Designing a minibinder for a DUF2505 domain-containing protein

How does a small protein grip a patch that is mostly hydrocarbon, with few charged groups to steer it? That is the problem at this site on a DUF2505 domain-containing protein from Gammaproteobacteria. All structures and binding outcomes here are computed, not measured.

Target sequence: MKLELKHPYEAGLEHVLGAFFDESRIIEKNRKLGSRNVRVVELKRDDLSAKLVIEREMMTSAEVPGILASFHREWNQVRQEEHWFRKDDSEWHCEFRVRIENVPAKIQGIMKLQGSSENCTNHVSLNVRCDVPLLGKKVASFLAEDSRVKIEQEYEVLRQLL

Starting binder, 83 residues: GISLAEYVALFILFAAYMKKYFGGVPPAFDEDEVLPPDGDFEENAERARDRFEEFFSEEELEEMRRYFEQNPDYRELLDRYRQ

Modelled complex:
Amino acid sequence: MKLELKHPYEAGLEHVLGAFFDESRIIEKNRKLGSRNVRVVELKRDDLSAKLVIEREMMTSAEVPGILASFHREWNQVRQEEHWFRKDDSEWHCEFRVRIENVPAKIQGIMKLQGSSENCTNHVSLNVRCDVPLLGKKVASFLAEDSRVKIEQEYEVLRQLL
Amino acid sequence: GISLAEYVALFILFAAYMKKYFGGVPPAFDEDEVLPPDGDFEENAERARDRFEEFFSEEELEEMRRYFEQNPDYRELLDRYRQ
């Protein structure tokens, strides 16, 4: 299951990158989205690359399908790993992966943040795969919709924190 | 349709499937609650049917039956409960 999102910012590329990699803003953003026990496990940055690893507990944002709701946990352990690469003075790319403990799915994607000193746009592409026979498509569809809701909310919160 | 004996076979195989792929069985599909070993067969089978019908459409249940019919244990379980 794939989705694509487009997030324009009325702030320059370096300003937005600074917010993406600022630990206090990362924690505040996640708390405003309803996450708890938010931890920045790793944050490394130089002029050409960055690595960010975040762990937190999250609740679902999308309607849980009936059979999945029967064993739904109120709080899910979620780990996100981001690998950012500078392409040139106006463009950074990210490859990211999201793992949810005890959920047999792979969530991964890319971000392409492109712009100038005055504005930029982040292009987000996400792929959700669940190779479980029978229920895998239902799981992947749910996680894709849940991810879409969360990623759009994250964008709105981050815009306000810039 | 799906017979009562088939619902019991599907329940047992679905519980094993949930353990394998999802790491556990939801409370609604707890074998000890739905198919207690000292329980009446028809009451157990009706509870199993009610659980499946709560969570799955008729089309989804037919897809599930087609999937589990390929499991060699399906016929063995079905033979046990048809006699």

The site includes one target stretch from Gly66 to Arg73 and another from Val132 to Val139. Edits always refer to the binder, and each design is made from the running best, initially the starting binder.

Design 1. Quick check on I2F, F56M and L61I: gain, loss, or wash? Prediction: a gain. In a binder loop, Met56 touches target Ile67 as phenylalanine did, while positions 2 and 61 have no lasting contact before or after. Binder Phe55 gains a backbone hydrogen bond with target Ile67, and binder Phe68 leaves target Leu134. The new bond may explain the gain, but no single edit can be credited. All three carry forward.

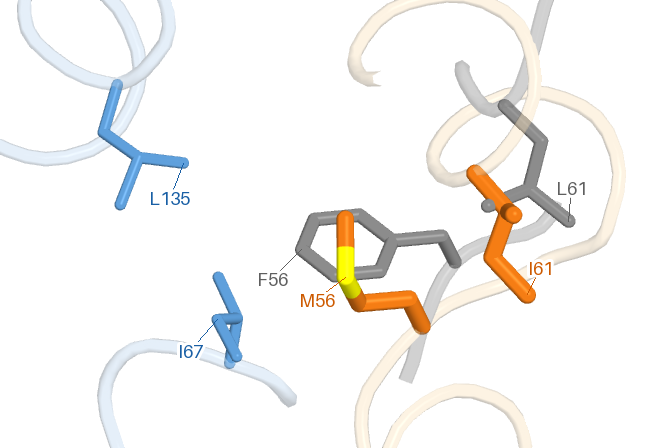
F56M and L61I near target Ile67 and Leu135, with old side chains gray, new ones orange and target residues blue. Throughout, dashed lines are the polar contacts of just the one model drawn; the text counts only contacts that most of the models share.

Design 2. Should A16D, G24F and F55Y be considered a downgrade from the running best? Prediction: no, essentially a lateral move. Binder Phe24 rests against target Phe71, which glycine only grazed. Binder Tyr55 repeats the contacts of phenylalanine, and position 16 stays out of the interface. The added contact brings no clear benefit, and the edits are not kept.

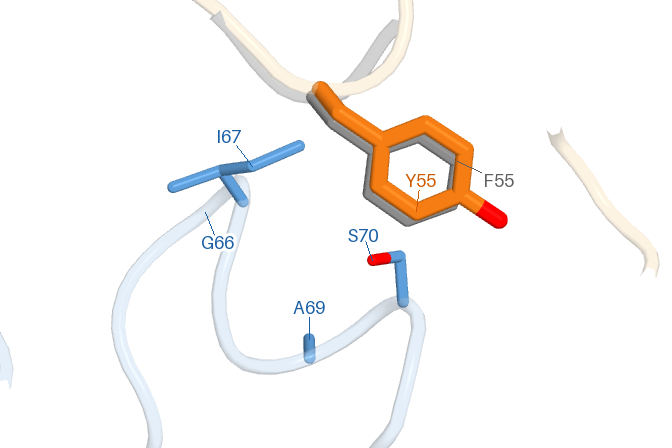
F55Y beside target Gly66, Ile67, Ala69 and Ser70.

Design 3. Are Y17L, P26W and F29N expected to favour binding or disfavour it? Prediction: they strongly disfavour it. Binder Tyr17 lay along target residues 132 to 135 and hydrogen-bonded to their backbone; leucine reaches only Leu134 and Leu135 and has no hydroxyl to offer. Binder Trp26 keeps target Phe71 but loses Ser70, and binder Asn29 lets go of target Ile67 and Ser70. The binder shifts, and new contacts from its first helix apparently cannot compensate.

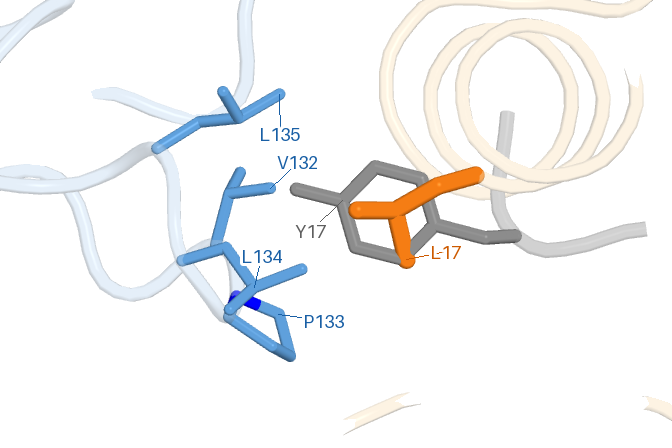
Y17L beside target Val132, Pro133, Leu134 and Leu135.

Design 4. Do M18A, G24F and F55Y add up to a gain, a loss, or a wash? Prediction: a gain. Binder Ala18 still touches target Phe71, binder Phe24 meets target Phe71, Arg73 and Asn102, and binder Tyr55 adds target Ala69. Binder Phe14 also reaches target Phe71, though binder Phe22 leaves target Val132. Design 2 shares two of these edits, so either the smaller residue 18 helps, perhaps by making room for the rings, or A16D masks a benefit there. All three edits carry forward.

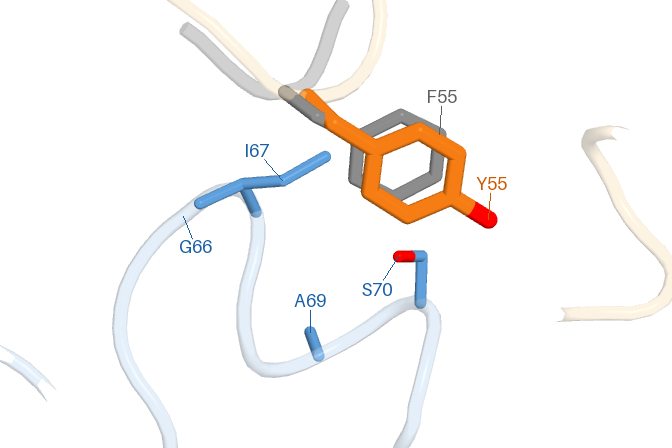
F55Y with target Gly66, Ile67, Ala69 and Ser70.

Design 5. Is the variant with A18L, F29L and M56L a downgrade? Prediction: yes, a large one. The binder's leucines at 18 and 56 keep the old partners, but Leu29 loses target Ile67. Binder Tyr55 also loses its packing and hydrogen bond there, and binder Met64 leaves target Leu134. A looser enclosure of target Ile67 is a plausible cause.

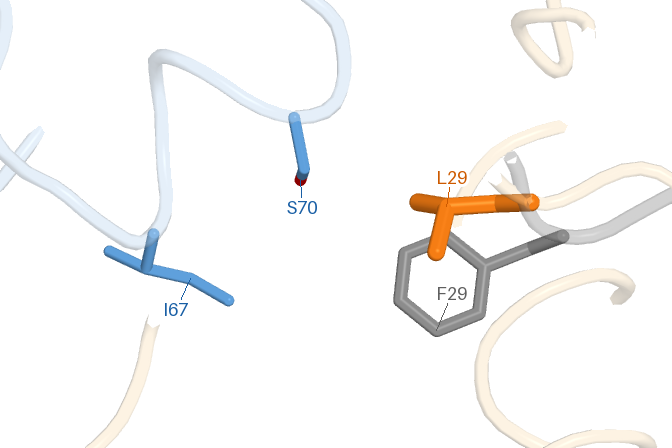
F29L beside target Ile67 and Ser70.

Design 6. Would Y17P, F24D and F29L favour modelled binding or disfavour it? Prediction: they disfavour it heavily. No reliable complex emerges, so the new contacts are unknown. Proline removes the binder's Tyr17 ring and may distort its first helix, while aspartate puts a charge where a ring met target Phe71.

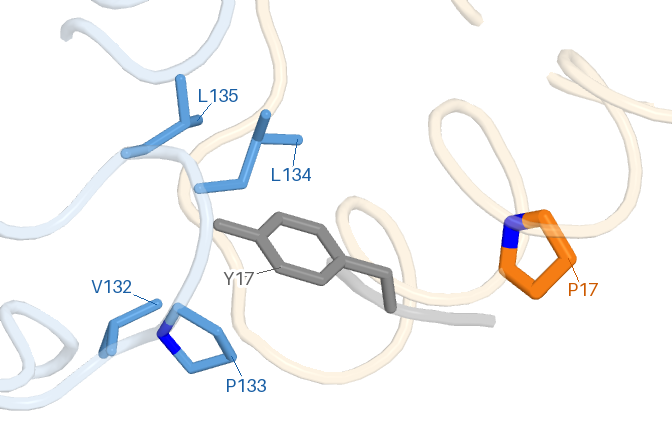
Y17P, laid onto the earlier design's pose, with target Val132, Pro133, Leu134 and Leu135.

Design 7. Quick check on Y21F, F22I and Y55Q: gain, loss, or wash? Prediction: a large loss. Binder Phe21 keeps target Val132 and Pro133. Binder Ile22 retains target Phe71 but trades Pro104, Leu135 and Val139 for Val132, and binder Gln55 holds only target Ser70, without the backbone bond. Binder Glu60 moves from target Lys138 to Gly66 and Ile67. The missing rings at 22 and 55 seem the likeliest cause.

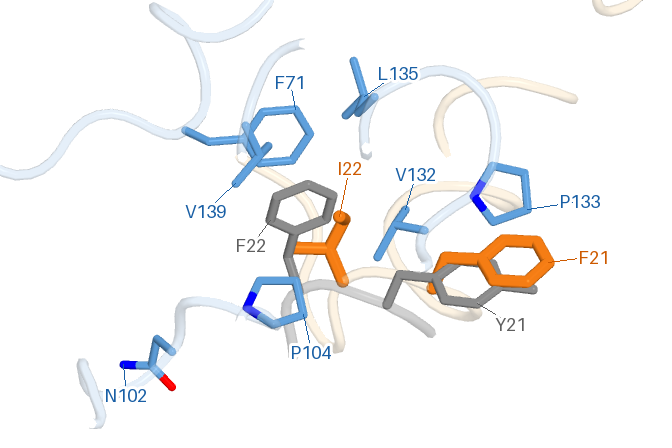
F22I and Y21F among target Phe71, Pro104, Val132, Pro133, Leu135 and Val139.

Design 8. Should F14H, A18S and Y55V count as a downgrade? Prediction: yes, a severe one. Binder His14 loses target Ile67 and Phe71, although binder Ser18 still touches the latter. Binder Val55 keeps the backbone bond to target Ile67 but none of tyrosine's packing, which suggests that this bond is not enough without nonpolar cover around it.

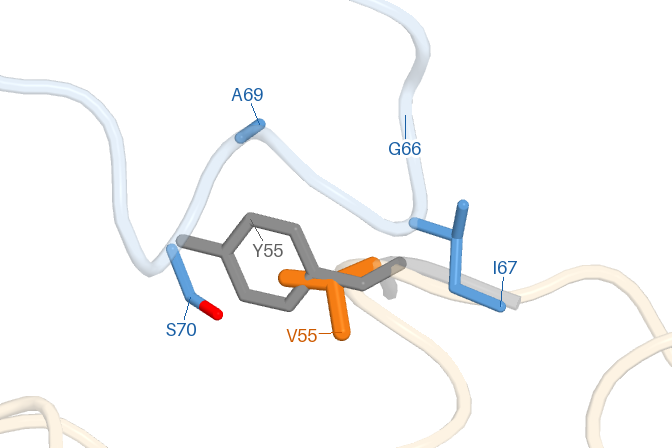
Y55V beside target Gly66, Ile67, Ala69 and Ser70.

Design 9. Do P26H, P27H and Y67I help or hinder computed binding? Prediction: they hinder it greatly. Binder His26 keeps target Ser70 but loses Phe71, and position 27 gives up a faint touch on target Ser70. Isoleucine at binder position 67 reaches target Leu134 but no longer Pro133. These losses look modest for the outcome, so replacing two prolines may also loosen the binder's loop.

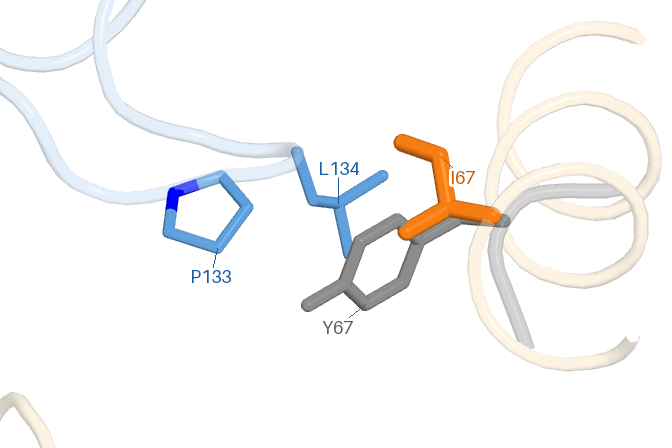
Binder edit Y67I beside target Pro133 and Leu134.

Design 10. Gain, loss, or wash for Y55R, E60D and Y67T? Prediction: a large loss. The binder cannot be placed with confidence. The edits remove rings from both target stretches and shorten the acid that paired with target Lys138, but there are no dependable new contacts to show which matters most.

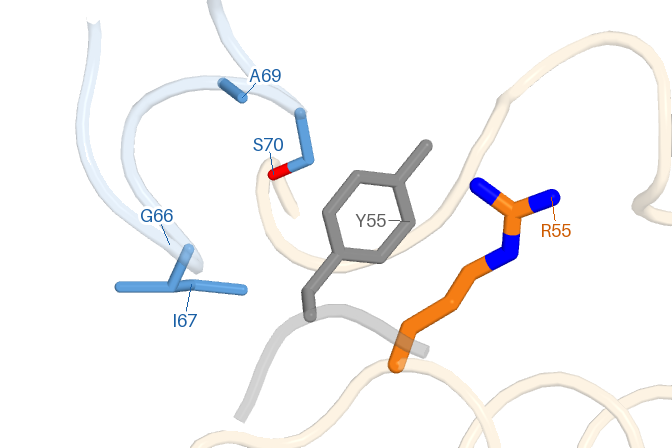
Y55R, laid onto the earlier design's pose, with target Gly66, Ile67, Ala69 and Ser70.

Design 11. Are F14N, Y17R and Y21E a step down from the running best? Prediction: yes, a long step down. The bound arrangement is uncertain. Rings on the binder's first helix covered target Ile67, Phe71 and residues 132 to 135, and polar or charged replacements are probably costly to strip of water against so oily a surface.

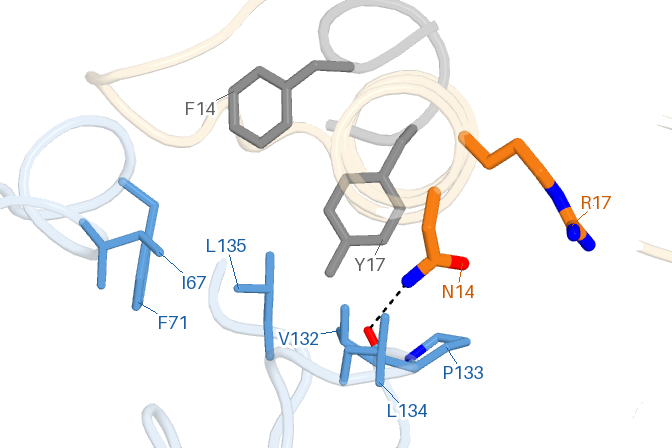
Y17R and F14N with target Ile67, Phe71, Val132, Pro133, Leu134 and Leu135.

Design 12. Are Y21W, P26V and M64I expected to favour binding or disfavour it? Prediction: they disfavour it. Binder Trp21 keeps tyrosine's partners, binder Val26 loses target Ser70, and binder residue 64 switches from target Leu134 to Ile67. The binder's Phe14, Phe22 and Phe24 lose target Ile67, Val139 and Phe71, respectively. The new side chains are hydrophobic, but their shapes seem to unsettle the wider fit.

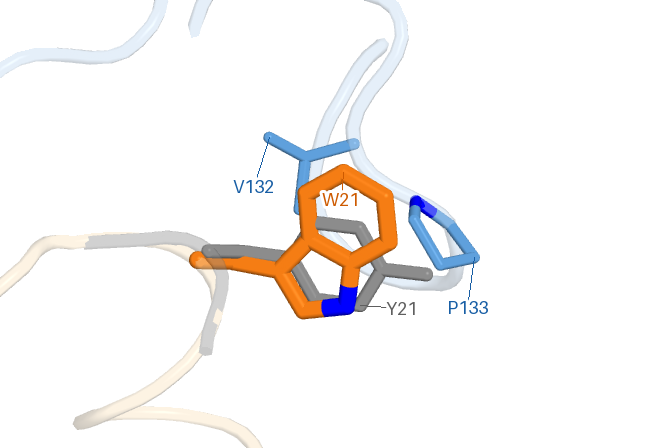
Y21W beside target Val132 and Pro133.

Design 13. Quick check on Y55A, M56V and E63T: gain, loss, or wash? Prediction: a large loss. Modelling yields no trustworthy complex. Binder Tyr55 and Met56 both lay against target Ile67, and shrinking them plausibly uncovers it. Threonine may also be too short to replace binder Glu63 against target Leu134.

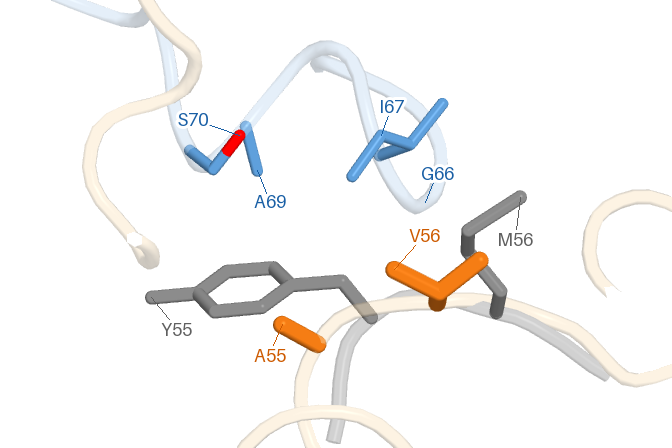
Y55A and M56V, laid onto the earlier design's pose, with target Gly66, Ile67, Ala69 and Ser70.

Design 14. Should Y21W, Y55T and E63F be considered a downgrade? Prediction: yes, a major one. The binder's position is too doubtful for contacts to be read. Threonine probably cannot span target Gly66 to Ser70 as binder Tyr55 did, though added bulk near target Pro133 and Leu134 could also contribute.

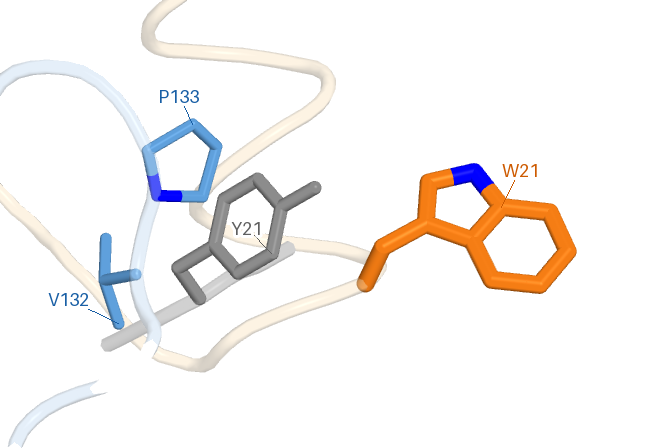
Y21W, laid onto the earlier design's pose, with target Val132 and Pro133.

Design 15. Do Y17F, F24I and E63G favour modelled binding or disfavour it? Prediction: they disfavour it. Binder Phe17 keeps tyrosine's packing but, lacking the hydroxyl, loses the hydrogen bonds to the backbone of target Pro133 and Leu135. Binder Ile24 only brushes target Phe71 and Asn102, and binder Gly63 scarcely reaches target Leu134. Lost bonds and thinner packing may share the cost.

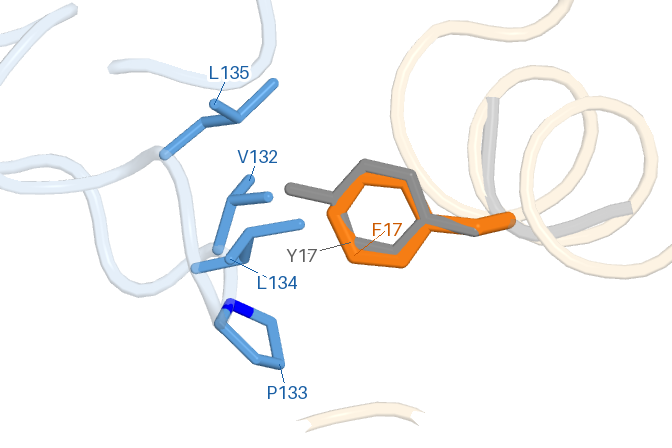
Y17F beside target Val132, Pro133, Leu134 and Leu135.

Design 16. Do Y55F, S57T and E60D make a gain, a loss, or a wash? Prediction: a wash. Binder Phe55 preserves tyrosine's contacts, binder Asp60 keeps the salt bridge to target Lys138, and position 57 remains without a stable partner. The hydroxyl at 55 and the acid's exact length appear to matter little. The running best stands.

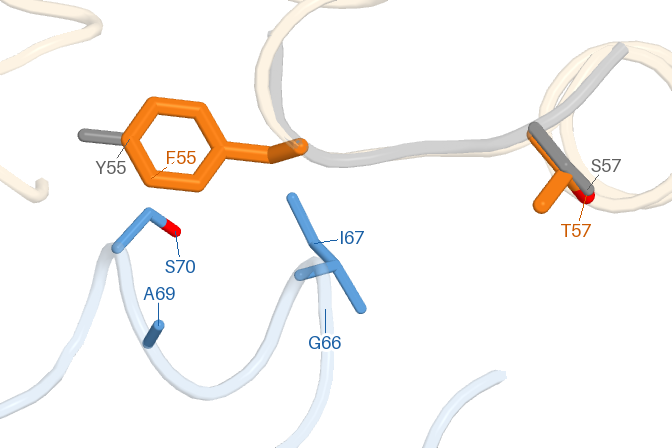
Y55F and S57T near target Gly66, Ile67, Ala69 and Ser70.

Design 17. Is the variant with Y17H, F22W and E63Q a downgrade? Prediction: yes, a downgrade. Binder His17 keeps a hydrogen bond to the backbone of target Pro133 but loses tyrosine's other contacts. Binder Trp22 exchanges target Leu135 for Val103, and binder Gln63 leaves target Leu134. Binder Phe68 picks up that leucine, but reduced cover of this stretch probably outweighs it.

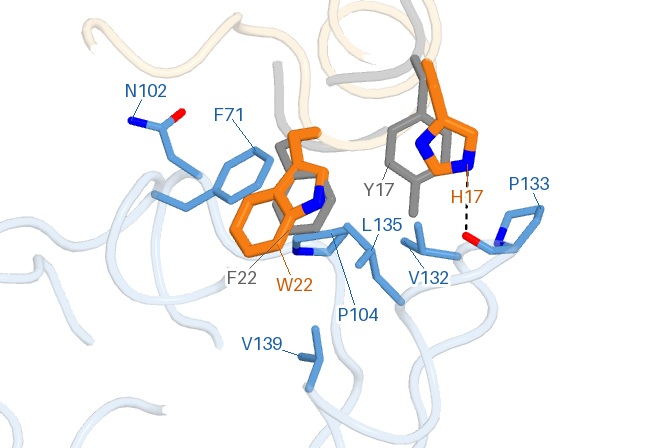
F22W and Y17H among target Phe71, Pro104, Val132, Pro133, Leu135 and Val139.

The overall best is design 4, which carries I2F, M18A, G24F, F55Y, F56M and L61I. Its interface is confidently modelled, and it is predicted to bind far better than the starting binder.

Final sequence: GFSLAEYVALFILFAAYAKKYFGFVPPAFDEDEVLPPDGDFEENAERARDRFEEYMSEEEIEEMRRYFEQNPDYRELLDRYRQ

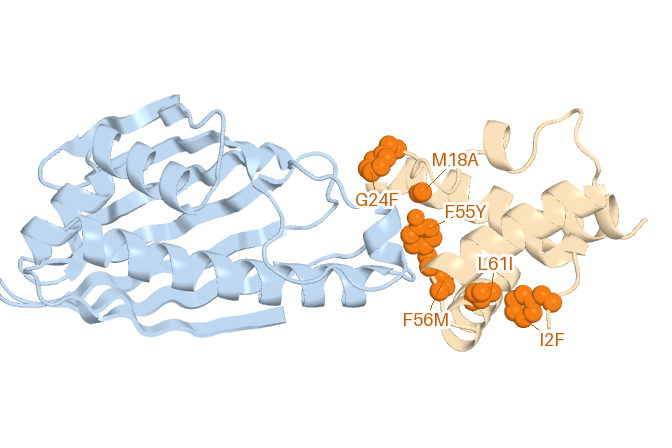
The whole final complex, with the target pale blue, the binder pale orange and side chains that differ from the start as orange spheres.

What does this target want from a binder? Because the edits come in groups, the preferences at single positions are inferences. The predictions favour aromatic cover over both target stretches. Binder position 55 suits tyrosine or phenylalanine, lying along target Gly66 to Ser70 with a backbone bond to Ile67, which binder Phe14, Phe29 and Met56 help enclose. Binder position 17 suits tyrosine, combining ring packing with hydrogen bonds to the backbone of target Pro133 and Leu135, alongside binder Tyr21 and Tyr67.

Around target Phe71, the predictions favour binder phenylalanines at 14, 22 and 24, a small alanine at 18 and proline at 26. Either acid at binder position 60 can pair with target Lys138. They argue against replacing interface rings with small, aliphatic or polar side chains, removing the loop prolines, or assuming that any hydrophobic shape will fit.